# Reshaping a nanobody against an LtfC/p132/Gp6 beta-sandwich protein

We begin with a nanobody whose three CDR loops rest on strands and loops of an LtfC/p132/Gp6 beta-sandwich domain-containing protein from Comamonadaceae.

The target: MLTPAKRNLIIYKGAKFDPGWTWKAGGVPVDLTGATARMQVRAEVDSPDVLLELTTENGGIVLGGATGTVDFWVGATETTGITWEGGVWALEIQYSADPDDVDRLMEGGISVSAEVPR

The starting nanobody: QVQLVETGGGLVQPGGSLRLSCTASGYTERFPVTNWVRQAPGKGLEWLSGINRRSGKTYYVDSVKGRFTISRDNAKNTLYLQMNSLQPDDTAVYFCARGRNAGSIGGFAYWGQGTQVTVSS

Structure prediction before any mutation:
């Protein structure tokens, strides 16, 4: 049974946001070939409003296939425009075209820092 | 519209090196990863390496780690694959291809014509 890894994240306004992880099962990278991914930020777990959505389809997530990597991307122009201050996030991977073939891989808190050294 | 052109293939002796180039024309934000894929005679496509043009992050299949190095020159819109310690089983047509992810060959949207690499004594 897969339990989501817990990780807190920080977005720095005006800087790129590109955290990444290698996903492993039993010490072996999970083959993510053909998978899709979605990460959503919400103010609270049950909030109906999505503050940020990163997907393989919108370019916010790049998967590494057989390497097992999951990489987020938000460019500096987009982080500059963030108006919210924090929330919770979760990452789901859908392994195949079957919509039930989904795991929640990671979750946690996320905050937005307005401080950018300039 | 993205067009990809590979160059740098050729004949090399076992243990030798080659550097392949992939030059792109056109622009796309939707397909940030450029990948190298090869096809040996009579075999299927094999993904080797990829690089995210935006982040610069690189990806390799385990079998080529330490021998192949992917890099980029964004000013020239060019991707490179440095191949060292080549062996006869590296003989193949090498393609660059652009997609949303590294490694997911079926999802690659743009492909070059390929360049032949032959490793033979």
């Amino acid at each position: 049974m897969l339990t989501p890894a817990k990780r807190n994240l920080i977005i720095y306004k005006g800087a790129k946001f590109d955290p990444g992880w290698t996903w492993k099962a039993g010490g072996v990278p999970v083959d993510l070939t053909g998978a899709t991914a979605r990460m959503q930020v919400r103010a609270e777990v049950d909030s109906p409003d999505v503050l940020l959505e990163l997907t393989t389809e919108n370019g916010g997530i790049v998967l590494g296939g057989a390497t097992g990597t999951v990489d987020f991307w938000v460019g500096a122009t987009e982080t500059t425009g963030i108006t919210w201050e924090g929330g919770v996030w979760a990452l789901e991977i859908q392994y195949s075209a079957d919509p039930d073939d989904v795991d929640r891989l990671m979750e946690g808190g996320i905050s937005v820092s307005a401080e950018v050294p300039r | 519209q993205v067009q990809l052109v590979e160059t740098g293939g050729g004949l090399v002796q076992p243990g030798g090196s080659l550097r392949l180039s992939c030059t792109a024309s056109g622009y796309t934000e939707r397909f940030p990863v450029t990948n190298w894929v090869r096809q040996a005679p009579g075999k299927g496509l094999e993904w080797l390496s990829g690089i995210n043009r935006r982040s610069g992050k690189t990806y390799y299949v385990d079998s080529v780690k330490g021998r192949f190095t992917i890099s980029r020159d964004n000013a020239k819109n060019t991707l490179y694959l440095q191949m060292n310690s080549l062996q006869p089983d590296d003989t193949a047509v090498y393609f660059c291809a652009r997609g949303r992810n590294a490694g997911s060959i079926g999802g690659f949207a743009y492909w070059g014509q390929g360049t032949q690499v032959t490793v033979s004594s």

Numbering is sequential along each chain, not by antibody convention. CDR1 touches target V62, CDR2 lies against target D71 and W73, and CDR3 hydrogen-bonds to the target backbone at G34, L63 and G65.

Every structure and binding outcome here is a computer prediction, not a measurement. Each trial is compared with the working design, the best so far.

## Trial 1: R30N/S104D

In the binder, R30 of CDR1 has no lasting contact, while S104 of CDR3 hydrogen-bonds to the backbone of target G34. The pair strongly outperforms the start in silico and becomes the working design. D104 keeps that bond and adds packing on target T33, while N30 grazes target E57. The contacts point toward aspartate, though we cannot separate the substitutions.

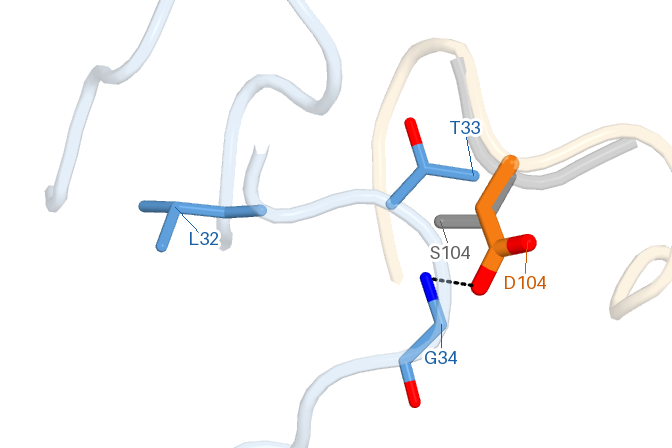
S104D near target L32, T33 and G34, with the old side chain gray, the new orange and target residues blue. These views use one predicted model apiece and draw its polar contacts as dashes; some don't hold up in repeat predictions, and the text doesn't count them.

## Trial 2: K57F/R100F

Two positive charges give way to phenylalanine: K57 forms a salt bridge with target D71, and R100 leans on target E57. The predicted effect is strongly negative, and no reliable pose emerges. Nonpolar rings probably make poor partners for these acids.

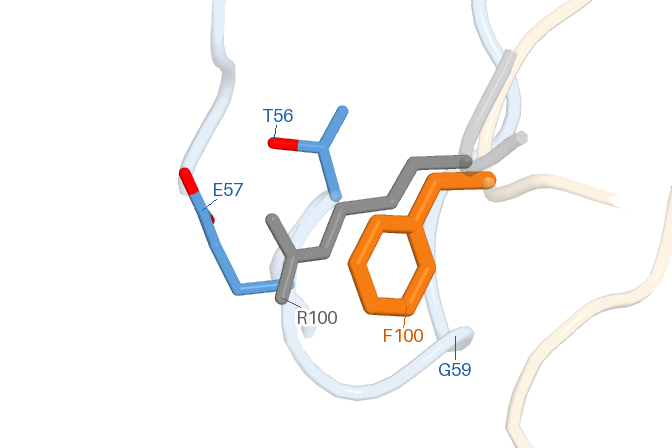
R100F beside target T56, E57 and G59.

## Trial 3: N30R/D104T

We restore arginine at N30, which skims target E57, and put threonine at D104, against target T33 and G34. This is computed to be highly unfavorable. The binder's placement becomes uncertain, plausibly because both earlier substitutions are gone.

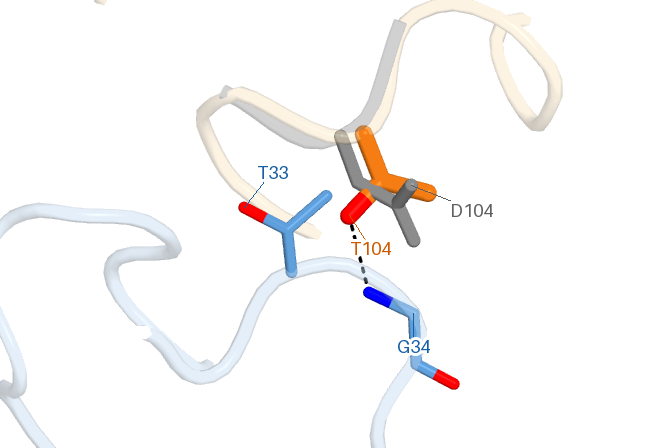
D104T beside target T33 and G34.

## Trial 4: N52S/R54K

In CDR2, N52 lightly touches target V62, and R54 brushes target N58, G59 and W73. These conservative substitutions underperform badly in silico. Yet S52 still grazes target V62, and K54 rests on target G59 and W73, so the contacts leave the loss unexplained.

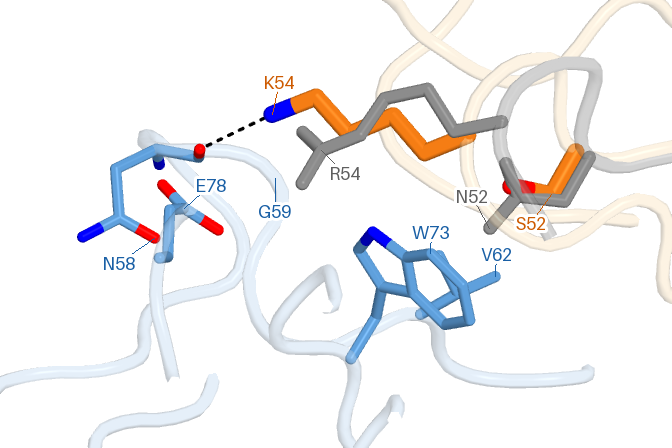
N52S/R54K among target N58, G59, V62 and W73.

## Trial 5: N30A/R54F

Now alanine replaces N30, at the edge of target E57, and phenylalanine replaces R54, loosely against target W73. The predicted effect is about neutral, and the working design stays. F54 settles against that tryptophan while A30 has no stable partner. Perhaps a small gain and loss cancel.

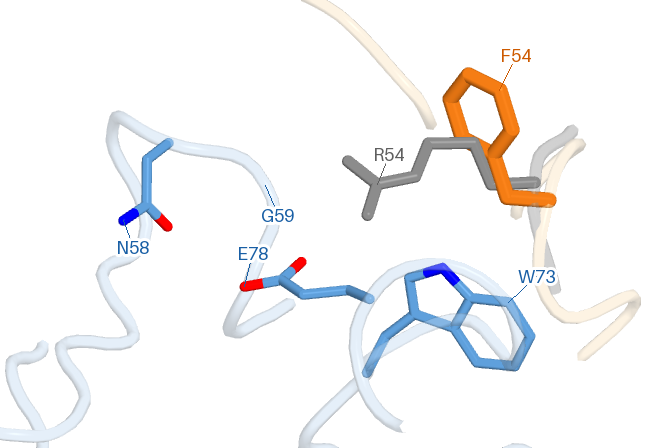
R54F near target N58, G59 and W73.

## Trial 6: N52V/D104Y

N52, skimming target V62, becomes valine, and D104, on target T33 and G34, becomes tyrosine. The pair is computed to be very unfavorable, with no dependable pose. A bulky ring may not suit the aspartate's place, though valine could also be responsible.

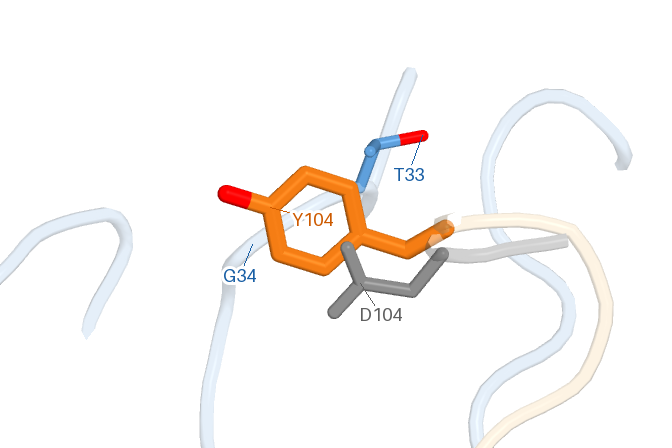
D104Y overlaid on the earlier pose, beside target T33 and G34.

## Trial 7: N30S/A102H

N30 brushes target E57. A102 lies on target G64 and makes backbone hydrogen bonds with target L63 and G65. This variant underperforms in silico. S30 has no steady partner, H102 loses the bond to target G65, and packing by binder Y59 and D104 is disturbed. Histidine may be too large for such close backbone pairing.

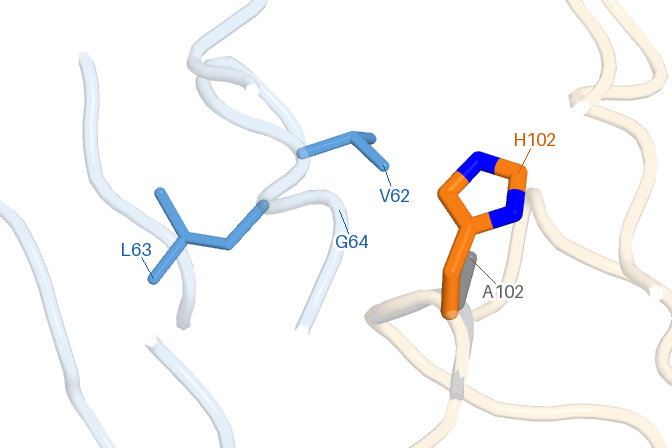
A102H along target V62, L63 and G64.

## Trial 8: P32M/R54F

We revisit R54, in light contact with target N58, G59 and W73, together with P32, which just reaches target V62. The predicted effect is positive, and both substitutions are carried forward.

M32 spans target G59, V62 and W73, and F54 joins it on the tryptophan. Binder N30 picks up target N58, while binder K57 and R100 lose some packing. Since R54F was neutral alongside N30A, methionine filling out a hydrophobic patch seems the likelier contributor, though the two may cooperate.

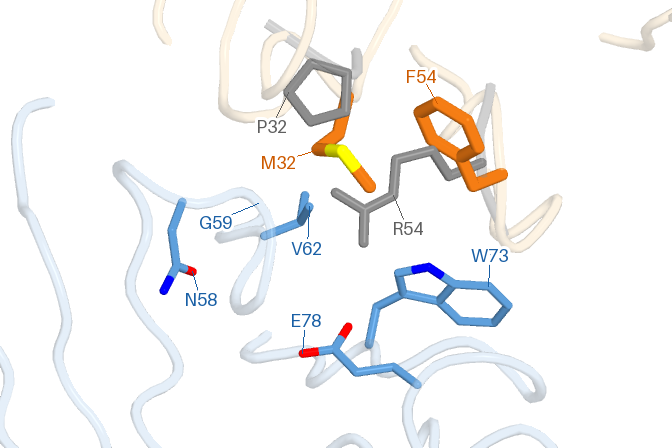
P32M/R54F around target G59, V62 and W73.

## Trial 9: M32N/R100K

What if M32, on that patch, turns polar, while R100, grazing target T56, E57 and V62, becomes lysine? The computed result is essentially unchanged, so we keep the working design. N32 hydrogen-bonds to the backbone of target T56, and K100 meets target E57, while D104 loses its bond to target G34. New contacts may offset lost ones.

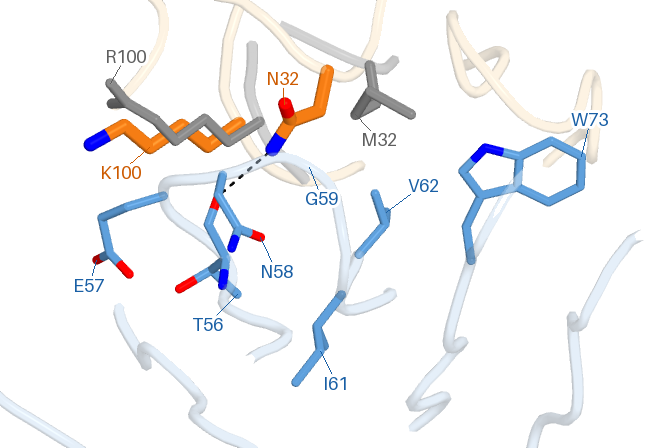
M32N/R100K near target T56, E57, V62 and W73.

## Trial 10: K57H/G103H

Histidines replace K57, salt-bridged to target D71, and G103, just touching target T33. The pair is computed to be unfavorable. H103 gains contacts with target G65 and A66, but the salt bridge disappears, as does A102's bond to target G65. Those losses probably outweigh the additions.

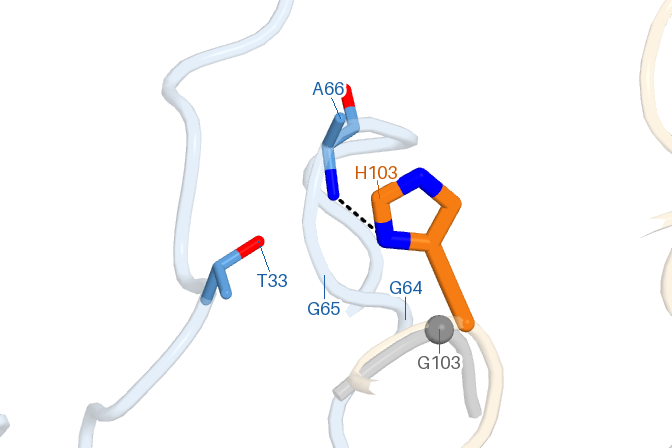
G103H near target T33, G65 and A66.

## Trial 11: F54L/D104S

F54, on target W73, becomes leucine, and D104, on target T33 and G34, returns to serine. The predicted effect is sharply negative, leaving no trustworthy pose. Losing the aromatic pairing, the carboxylate or both could explain it.

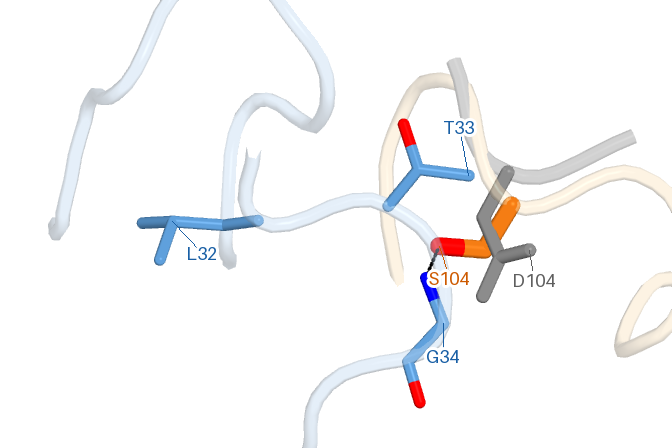
D104S beside target L32, T33 and G34.

## Trial 12: A102V/D104S

The same reversion beside target T33 and G34 comes with valine at A102, which pairs with target L63 and G65. The variant underperforms heavily in silico. V102 loses the bond to target G65, and S104 holds target G34 but lets go of T33. Binder W47 and Y59 also shed packing, suggesting a wider loosening.

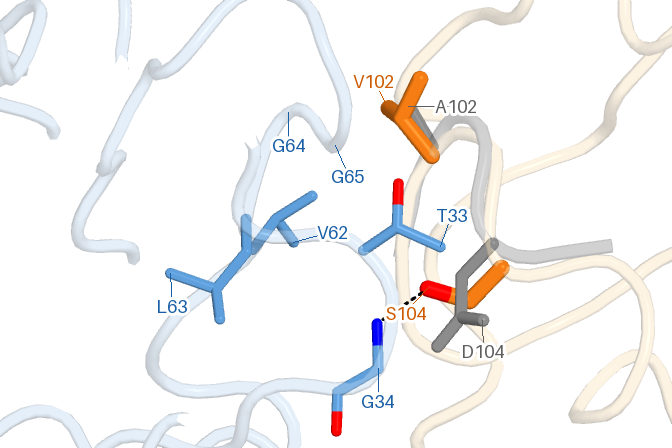
A102V/D104S near target T33, G34, L63 and G65.

## Trial 13: M32I/D104N

M32, against target G59, V62 and W73, becomes branched, and D104, at target T33 and G34, becomes an amide. This is computed to be strongly unfavorable, with no settled placement. Asparagine is nearly aspartate's shape, so charge may matter, although isoleucine could share the blame.

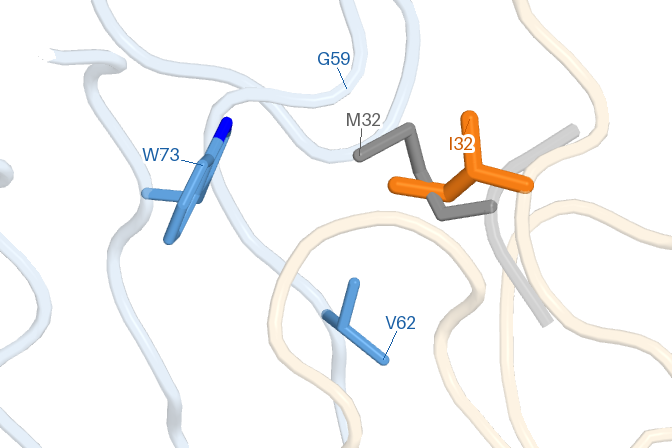
M32I beside target G59, V62 and W73.

## Trial 14: T34D/Y59W

Binder T34 has no lasting contact, while Y59 covers target V62 and G64 and hydrogen-bonds to target D71. The pair outperforms the working design in silico and takes its place.

W59 retains the packing, extends to target T67 and hydrogen-bonds to target T69 instead. Binder K57 gains packing on target T69 and D71. The broader ring probably suits the flat surface around a glycine. D34 has no steady target contact, but could help indirectly.

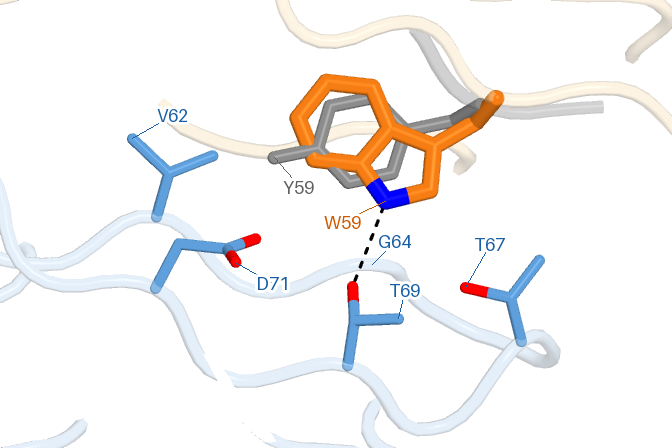
Y59W among target V62, G64, T67, T69 and D71.

## Trial 15: A102P/D104S

Proline replaces A102, backbone-bonded to target L63 and G65, and serine again replaces D104 at target T33 and G34. The predicted effect is severely negative, and the pose is unresolved. Proline has no backbone NH to donate, which may compound the loss of aspartate.

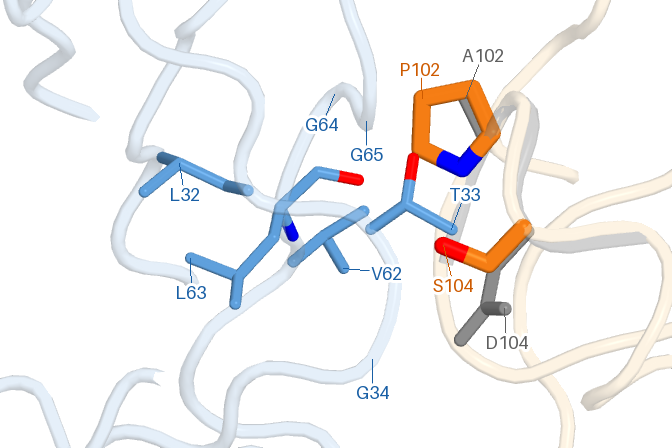
A102P/D104S overlaid on the earlier pose, near target T33, G34, L63 and G65.

## Trial 16: N30K/N52S

N30 now rests on target N58, and N52 brushes target V62. This variant underperforms by a wide margin in silico. Neither new residue holds a contact. Every pair that replaces N52 fares poorly, so it may support the shape of CDR2, though its slight contact cannot tell us.

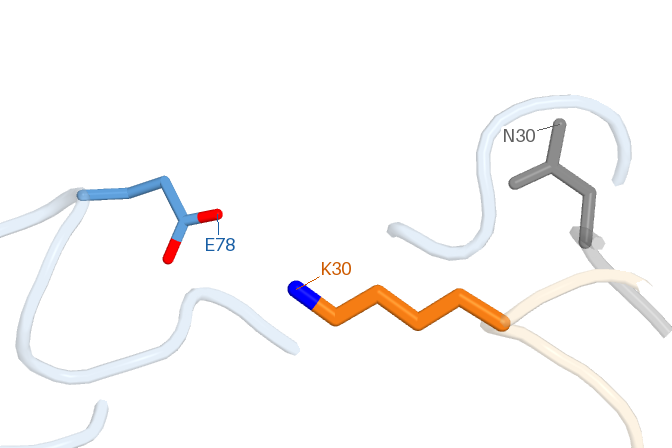
N30K with target E78, the old binder overlaid on the new pose.

## Trial 17: S55I/G103D

S55 sits against target W73, and G103 skims target T33. Their substitution is computed to be unfavorable. I55 adds target D18, and D103 engages target T33, G65 and A66, but D104 loses its packing on target T33. As with histidine, a side chain at 103 seems to unsettle a neighbor.

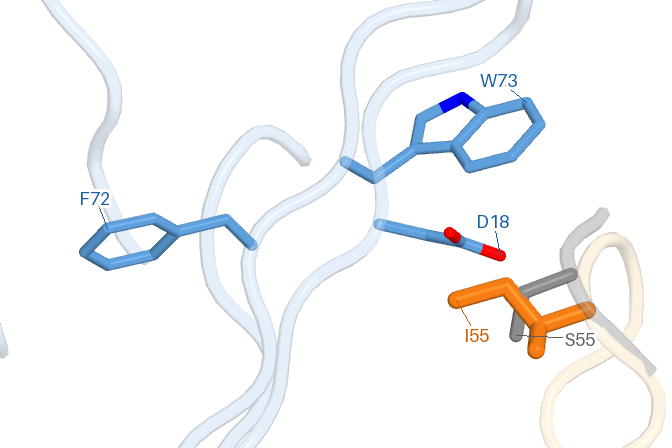
S55I near target D18, F72 and W73.

## Trial 18: R100T/D104H

R100 lightly meets target T56, E57 and V62, while D104 holds target T33 and G34. The predicted effect is large and negative. T100 remains peripheral, H104 packs without the hydrogen bond to target G34, and A102 loses its bond to target G65. Bulk here may pull CDR3 out of alignment.

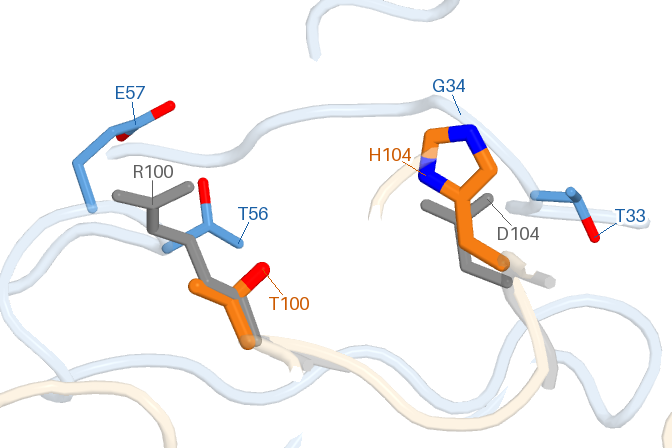
R100T/D104H near target T33, G34, T56 and E57.

## Trial 19: N101D/G103E

Acids replace N101, which lies on target L63 and hydrogen-bonds to its backbone, and G103, grazing target T33. The pair greatly underperforms in silico and yields no credible pose. Aspartate lacks asparagine's side-chain donor, and acids clustered near D104 may repel one another.

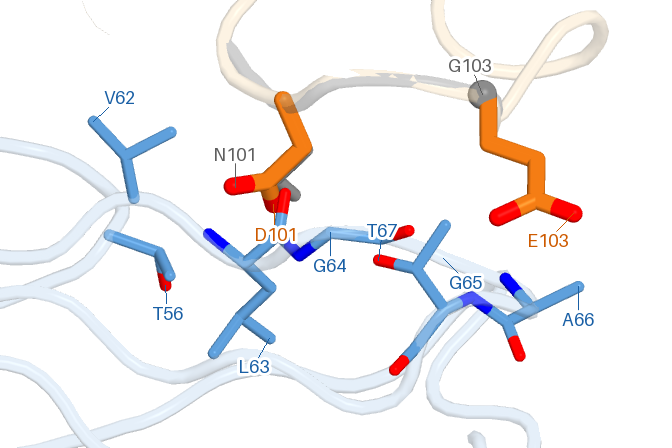
N101D/G103E overlaid on the earlier pose, near target L63, G65 and A66.

## The resulting design: R30N/P32M/T34D/R54F/Y59W/S104D

The best design overall comes from trial 14. It far outperforms the start in silico, and its interface is predicted with confidence.

Its sequence: QVQLVETGGGLVQPGGSLRLSCTASGYTENFMVDNWVRQAPGKGLEWLSGINRFSGKTWYVDSVKGRFTISRDNAKNTLYLQMNSLQPDDTAVYFCARGRNAGDIGGFAYWGQGTQVTVSS

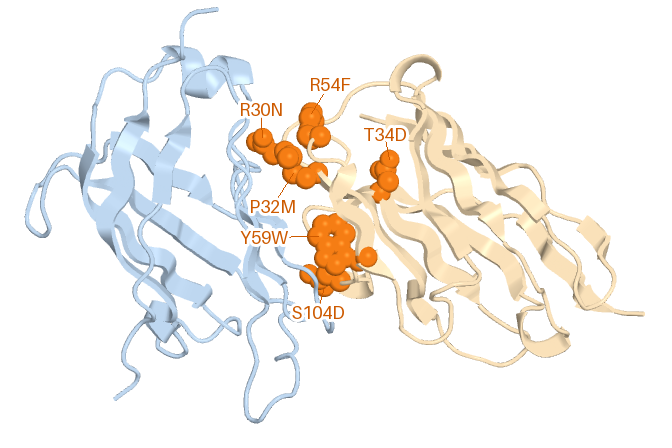
The whole final complex, with the target pale blue, the binder pale orange and side chains changed from the start as orange spheres.

## What this target wants from a binder

The predictions favor a compact CDR3 that hydrogen-bonds to the target backbone: N101 at target L63, a small A102 at target L63 and G65, glycine at 103, and D104 at target T33 and G34. Every variant that replaces this aspartate fares far worse, although each carries a second substitution.

They also favor nonpolar cover for target V62 and W73, supplied by M32, V33 and F54 with S55 alongside, although position 32 can accept asparagine when paired with K100. A broad aromatic at 59 suits target V62, G64 and T67, and a positive K57 complements target D71.

The predictions argue against enlarging 102 or 103, adding acids at 101 and 103, or giving up N52, K57 or D104. Extra contacts do not appear to pay when they cost the close fit of CDR3.